The target was the S-adenosyl-l-methionine hydroxide adenosyltransferase C-terminal domain-containing protein, from bacteria.

Target sequence: MHWSSVREAHGAVAGTVLHVDRFGNLVTSIRAEAFESFGAVSVRLAGRALPFVGTYGDLTPGQAGALVGGSGRLEIAVREGSAAARLRARRGTPVVVSRSSPVRRVRRRP

Starting nanobody, numbered sequentially along the chain: EVQLVESGGGLVQAGGSLRLSCVASGITLSKILNAWYRQPPGNERDWVATILGTDKYEADSVKGRFTVSRDNAKNTLYLQMNSLEPEDTATYYCWDFIEDIWGQGTLVTVSS

Predicted structure:
């Protein structure tokens, strides 16, 4: 129970980093099922936005990103690096997955 | 207008204590996920402590010295800071996940 705190509110799923694996990846409490129905997602680690990707290979070297790992949970990795070290994150760091809003036509000045 | 307002910062000598408060106005704190961050002068904002429901987490650099808490009746988030060190000098910000907003910060300066 202390490893798997996950709460859903207001179209978002909140959780924390459960542990750092031996590669420096952050394994979170958030299961893929919790945001499966969201479609496009926005991921934030400690308030910092991260791209959500399909595989480690989708990241460029040194890039941080979020993905669903072999555990079935949201994980955060840095390609060719340690996410824990790079992002200064560990067990307890807050993680949020939100629905991305549909793209809207926006009249904006350049 | 929706705001988070931090207070309780100031100048303190190393080894001292401070208690920071973050009061929400225009919204109710989520009671789900709140956090404290800090930004040392000239550096990036860095995670300090998290409260998720009733579970509390602290960064290694402050573990055992800082404690996050929440008083739902007062719509207030707290950070108790003990055994302060010069490296704790920073502007401290509170954060609420529902609105994904930050306060304007309160400066803590720890002198040696």
């Amino acid at each position: 129970m202390h490893w798997s705190s996950v709460r859903e509110a207001h179209g978002a799923v909140a959780g924390t980093v459960l542990h750092v694996d031996r590669f420096g990846n952050l394994v979170t409490s958030i299961r893929a099922e919790a945001f499966e129905s969201f479609g496009a997602v926005s991921v934030r680690l400690a308030g910092r936005a991260l791209p959500f990707v399909g595989t480690y290979g989708d990241l460029t070297p040194g890039q941080a990103g979020a993905l669903v790992g072999g555990s079935g949970r949201l994980e955060i990795a840095v390609r060719e690096g340690s996410a824990a070290a790079r992002l200064r994150a560990r067990r307890g760091t807050p993680v949020v997955v939100s629905r991305s809003s549909p793209v809207r036509r926006v009249r904006r000045r350049p | 207008e929706v705001q988070l307002v931090e207070s309780g910062g100031g100048l303190v000598q190393a080894g001292g204590s401070l208690r920071l408060s973050c009061v929400a106005s225009g919204i109710t704190l989520s009671k789900i996920l709140n956090a404290w961050y800090r930004q040392p002068p000239g550096n990036e904002r860095d995670w300090v402590a998290t409260i998720l429901g009733t579970d509390k987490y602290e960064a290694d650099s402050v573990k055992g010295r800082f404690t996050v808490s929440r008083d739902n009746a007062k719509n207030t988030l707290y950070l108790q800071m003990n055994s302060l060190e010069p490296e704790d000098t920073a502007t401290y910000y509170c954060w609420d996940f529902i609105e994904d907003i930050w306060g304007q910060g309160t400066l803590v300066t720890v002198s040696s």

Every structure and effect on binding described here came from a prediction model and is a plausible estimate, not a measurement.

The first mutant was I32→G + I98→E. In the nanobody, I32 of CDR1 had rested against the target's R7, and I98 of CDR3 against its H10. Predicted binding was much stronger, and this mutant became the running best. E98 formed a salt bridge with R7, lay against target A9 and made a backbone hydrogen bond to H10, while G32 only grazed R7. The binder's K31 also gained a backbone hydrogen bond to R7, and its E99 a hydrogen bond to H10. Clearing a bulky group from beside the arginine and supplying a countercharge probably suited this site, though the two effects could not be separated.

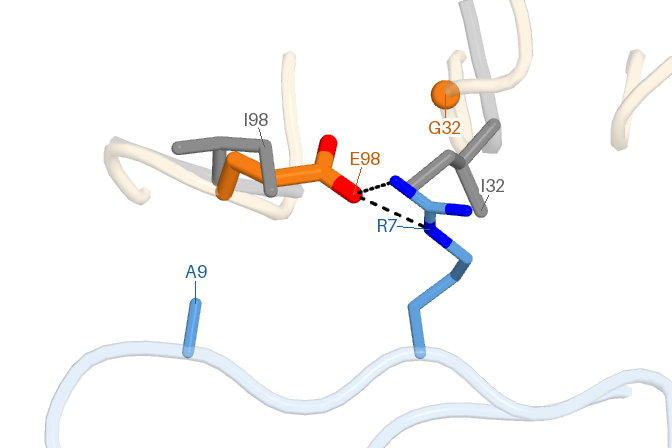
I98→E and I32→G near target R7 and A9, with the old binder laid onto the new pose, old side chains in gray, new ones in orange and target residues in blue. Each close-up shows one of several predicted models, with close polar atoms joined by dashes; the text goes by what most predictions agree on, which may be fewer bonds.

In L33→P + D55→H + F97→Y, the binder lost a leucine that touched target A14, a CDR2 aspartate with no steady partner, and a CDR3 phenylalanine that lay against target R7, E8, A9, A12, V13, A14 and V96. The mutant scored far below the running best, and no reliable pose emerged. Proline may have distorted CDR1, or the tyrosine hydroxyl may have fitted poorly among the largely nonpolar residues around position 97.

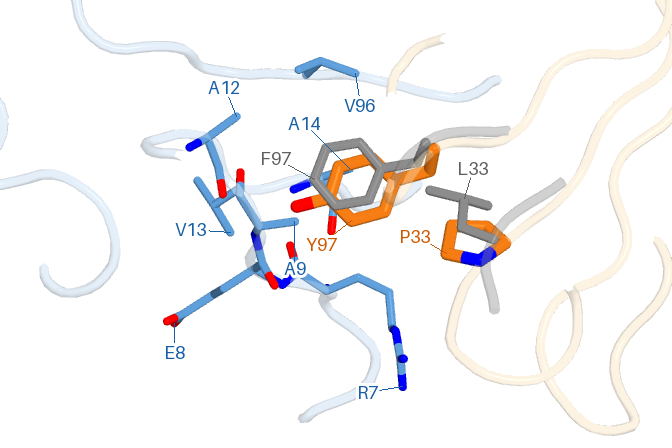
F97→Y and L33→P laid onto the earlier pose, with target R7, E8, A9, A12, V13, A14 and V96.

G32→D + Y57→F + F97→L altered the glycine beside target R7, the CDR2 tyrosine resting on target R91 and G92, and the same phenylalanine. The combination was predicted to destabilize the complex greatly, leaving the binder's position uncertain. Leucine lacks the broad, flat face of phenylalanine and might have covered less of the target's strands, but either other mutation could have contributed.

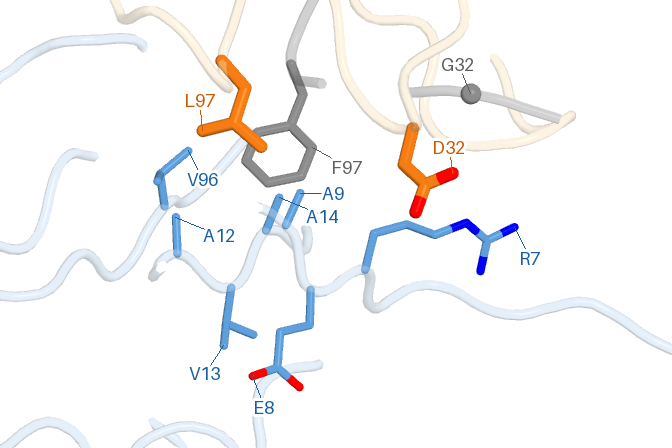
F97→L and G32→D, with target R7, E8, A9, A12, V13, A14 and V96.

W95→Y + E98→M replaced two CDR3 residues, a tryptophan against target V96 and the glutamate paired with target R7. Predicted binding was far weaker, with no dependable placement of the binder. Methionine cannot form a salt bridge and tyrosine offers a smaller ring, so both charge pairing and nonpolar contact may have suffered.

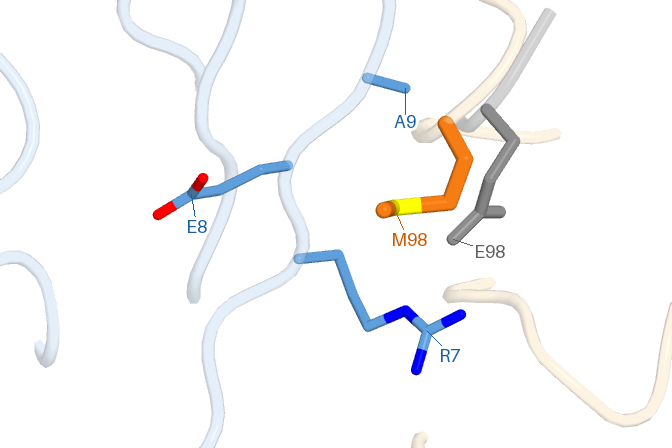
E98→M laid onto the earlier pose, with target R7, E8 and A9.

The single mutation K31→D changed a CDR1 residue that made a backbone hydrogen bond to target R7. It scored above the running best and took its place. D31 kept the hydrogen bond and added a salt bridge to the same arginine. The gain probably came from removing a positive charge beside R7, from adding a negative one, or from both.

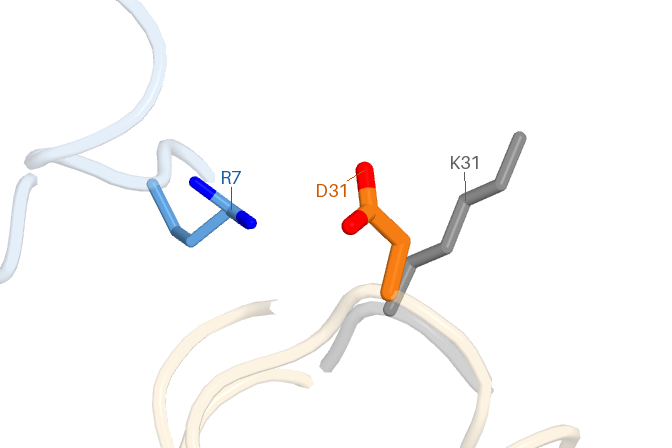
K31→D beside target R7.

Y57→N + A59→V exchanged the tyrosine on target R91 and G92, along with a CDR2 alanine that skimmed target R90. This pair fell far below the running best in score. N57 touched only G92, and V59 found no steady partner. The hydrogen bonds from binder T50 to the G92 backbone and from binder E99 to target H10 also disappeared, suggesting a disturbance that spread beyond the mutated sites.

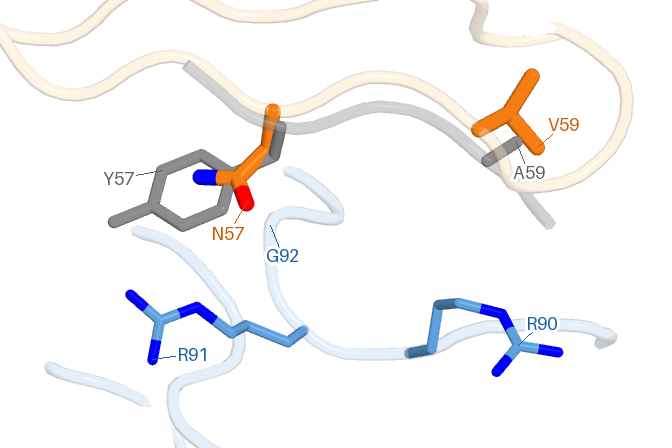
Y57→N and A59→V, with target R90, R91 and G92.

In L33→V + D100→N, the original residues had touched target A14 and formed a salt bridge with target R44, respectively. Much weaker binding was predicted, and the model settled on no trustworthy pose. The substitutions looked conservative, but valine has a shorter reach and asparagine no charge, and either loss could have mattered.

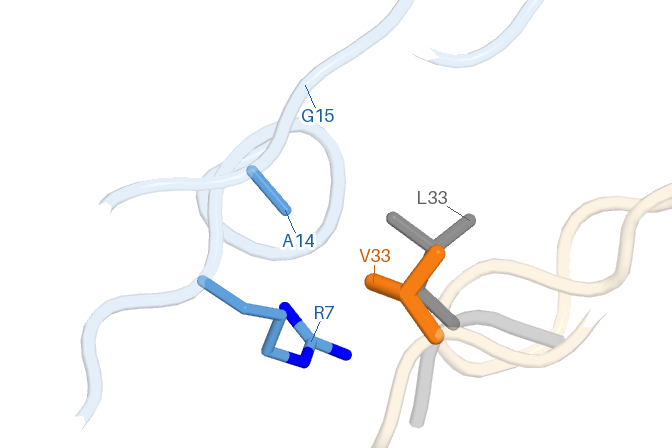
L33→V, with target R7, A14 and G15.

Y57→E + F97→L + D100→N changed the binder's ring on target R91 and G92, its ring on the patch around target A14, and its salt-bridge partner for target R44. A large destabilization of the complex was predicted, again without a well-defined pose. Glutamate might seem a natural neighbor for R91, but any attraction was apparently too little to offset the loss of two aromatic rings and the charge at position 100.

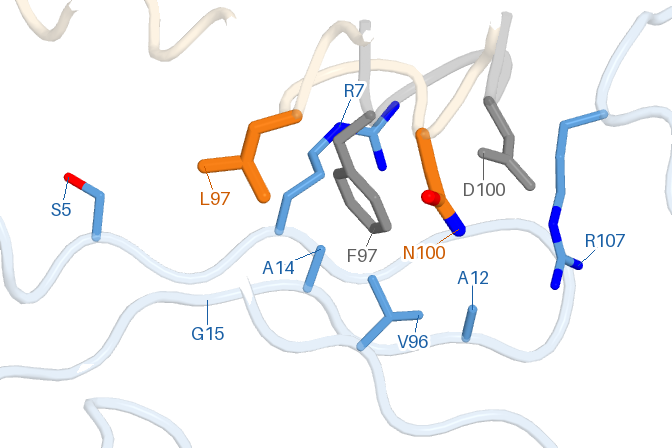
F97→L and D100→N, with target S5, R7, A12, A14, G15, V96 and R107.

G53→R + F97→L + D100→E combined the same phenylalanine replacement with mutations of a CDR2 glycine at the edge of target R7 and the aspartate paired with target R44. The mutant scored far below the running best and could not be placed with confidence. Position 100 stayed acidic this time, but the new arginine may have repelled R7. F97→L was a recurring suspect, although it was never tested alone.

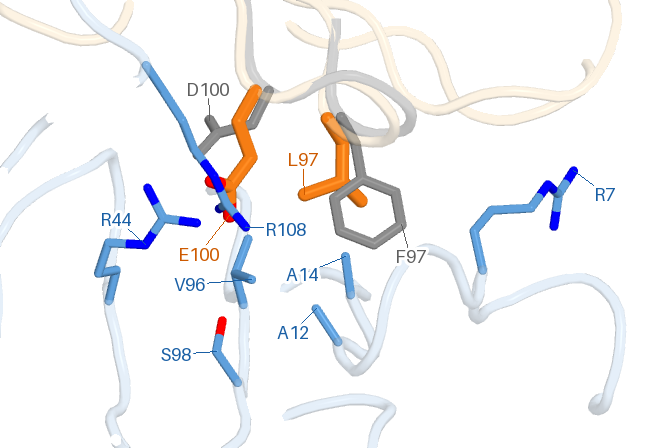
F97→L and D100→E laid onto the earlier pose, with target R7, A12, A14, R44, V96, S98 and R108.

L52→E + G53→W involved adjacent CDR2 residues, the leucine lying against target S5 and R7 and the glycine brushing R7. Predicted binding weakened sharply. Yet E52 made a hydrogen bond to S5 and a salt bridge with R7, while W53 hardly met the target. Binder L33 lost its contact with target A14, so the new polar bonds may have come at the expense of the neighboring nonpolar fit.

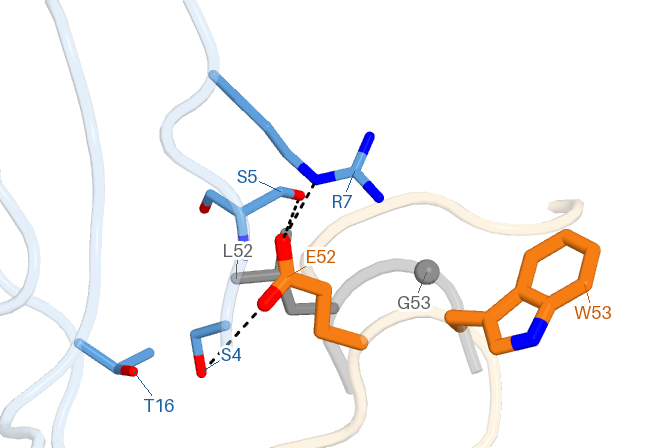
L52→E and G53→W, with target S4, S5, R7 and T16.

L52→Y changed only the leucine against target S5 and R7. It was predicted to destabilize the complex severely. The tyrosine reached target W3, R7 and T16 and hydrogen-bonded to the S5 backbone, but binder L33 again came away from target A14. Both mutants at position 52 thus added interactions while losing the same contact, which suggested that leucine let the adjoining surfaces seat better.

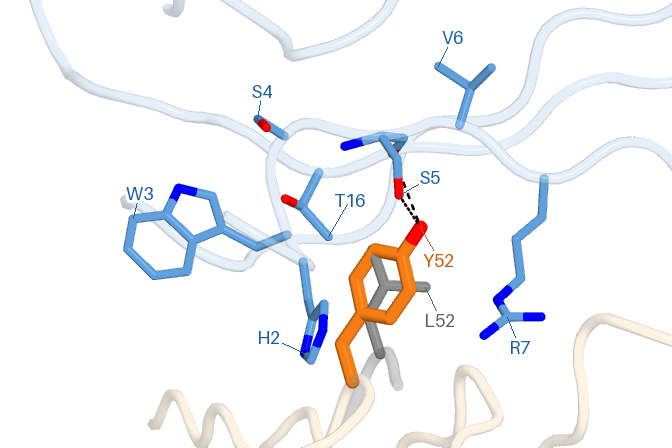
L52→Y, with target H2, W3, S4, S5, V6, R7 and T16.

D31→Y + E58→G + E99→G removed three acidic residues from the binder. D31 had held target R7 through a salt bridge and a backbone hydrogen bond, E58 had grazed target R90, and E99 had hydrogen-bonded to target H10. Predicted binding was stronger, making this the running best. Y31 lay against target W3, G58 stayed marginal to R90, and G99 had no steady contact. Binder F97 now touched H10 and made a backbone hydrogen bond to it, and binder E98 paired with R7. The contact with W3 may have helped, as may a CDR3 freed by glycine to settle closer, but no mutation could be credited individually.

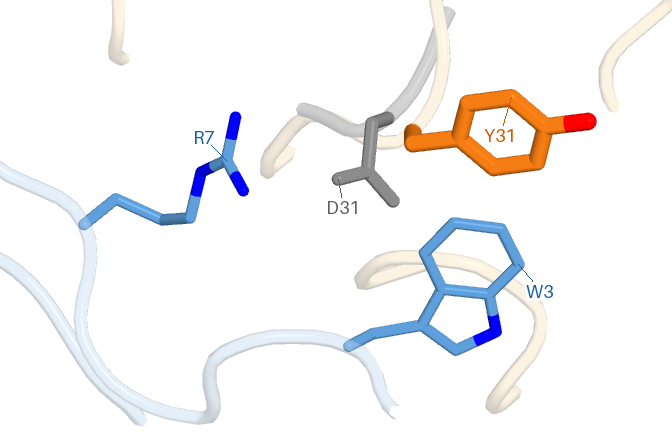
D31→Y, with target W3 and R7.

Y31→F took the hydroxyl off the ring that touched target W3. The mutant scored about level with the running best, which was retained. F31 lay against both W3 and target M1, so the hydroxyl appeared to contribute little.

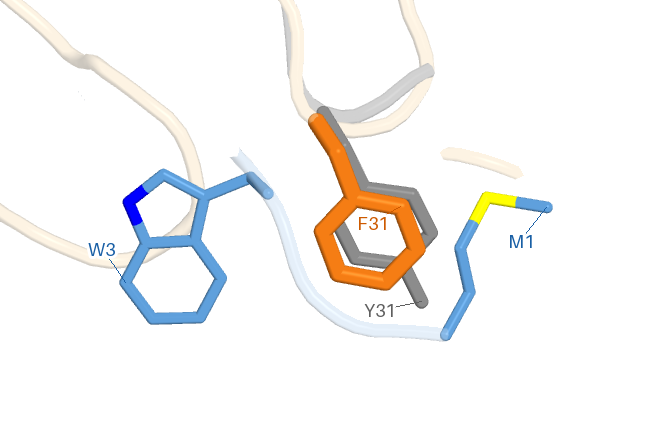
Y31→F, with target M1 and W3.

Y57→N, now on its own, replaced the tyrosine on target R91 and G92. Predicted binding was far weaker. N57 had no lasting contact, and the binder also lost the T50 hydrogen bond to G92, the packing of D60 on target R90 and that of Y31 on target W3. The tyrosine probably helped hold the whole binder in position, a job the small amide could not do.

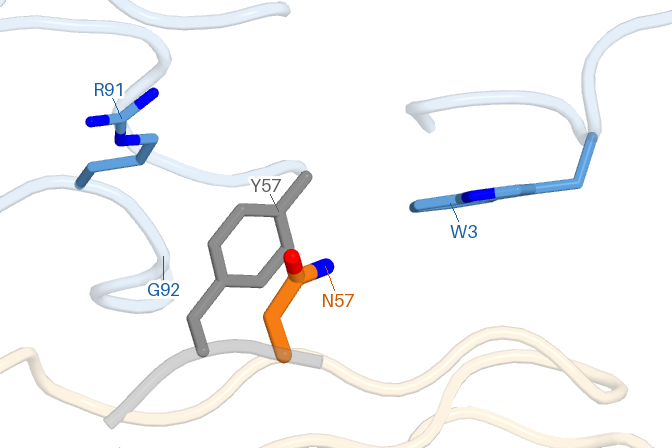
Y57→N, with target W3, R91 and G92.

Y57→W + A59→L enlarged both that tyrosine and the alanine at the fringe of target R90. The pair was predicted to destabilize the complex heavily, and no convincing pose was found. Crowding was a plausible cause, though it could have arisen at either position.

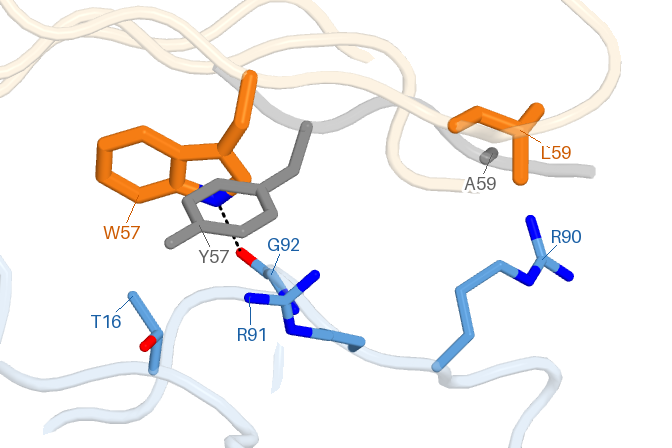
Y57→W and A59→L, with target T16, R90, R91 and G92.

Y31→L substituted an aliphatic side chain for the ring against target W3. Predicted binding was essentially unchanged, and the running best kept its tyrosine. L31 touched target M1 instead, suggesting that this site accepted various hydrophobic groups and did not require a ring.

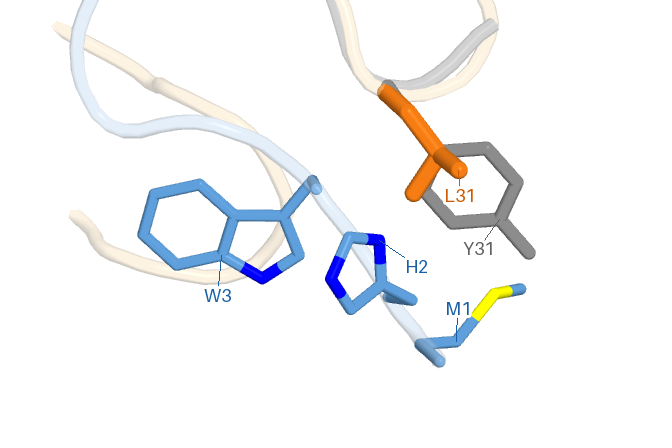
Y31→L, with target M1, H2 and W3.

The best design overall carried K31→Y + I32→G + E58→G + I98→E + E99→G relative to the start. It scored far above the starting nanobody, and its interface was modelled with confidence.

Final sequence: EVQLVESGGGLVQAGGSLRLSCVASGITLSYGLNAWYRQPPGNERDWVATILGTDKYGADSVKGRFTVSRDNAKNTLYLQMNSLEPEDTATYYCWDFEGDIWGQGTLVTVSS

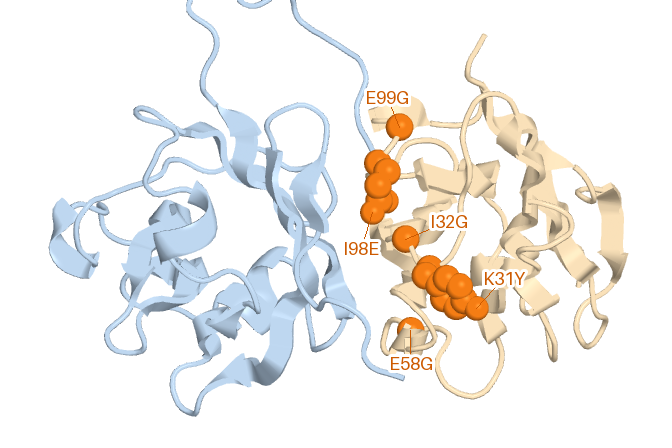
The whole final complex, with the target in pale blue, the binder in pale orange and side chains that differ from the start as orange spheres.

The predictions favored a binder that covered the target's strands with nonpolar side chains: F97 across R7 to A14 and V96, L33 on A14, and W95 on P94 and V96. Every mutant that altered one of these three scored far lower, though always alongside other mutations. Next to this patch, binder W47 and Y57 covered target R90 to P94, supported by the hydrogen bond from binder T50 to G92. The clearest single-position evidence favored tyrosine over asparagine at binder position 57 and leucine over tyrosine at 52.

Around target R7, the predictions favored glutamate at binder position 98 together with glycine at 32. Position 31 was more permissive, with aspartate preferred to lysine, and tyrosine, phenylalanine and leucine about equal in the best design. Framework D46 and D60 supplied countercharges for target R48, R88 and R90, but were never varied. The changes to avoid appeared to be a positive charge beside R7, extra bulk at binder positions 52, 53 and 59 (the latter two tested only in combinations), and new contacts gained by pulling the binder's L33 away from the target's A14.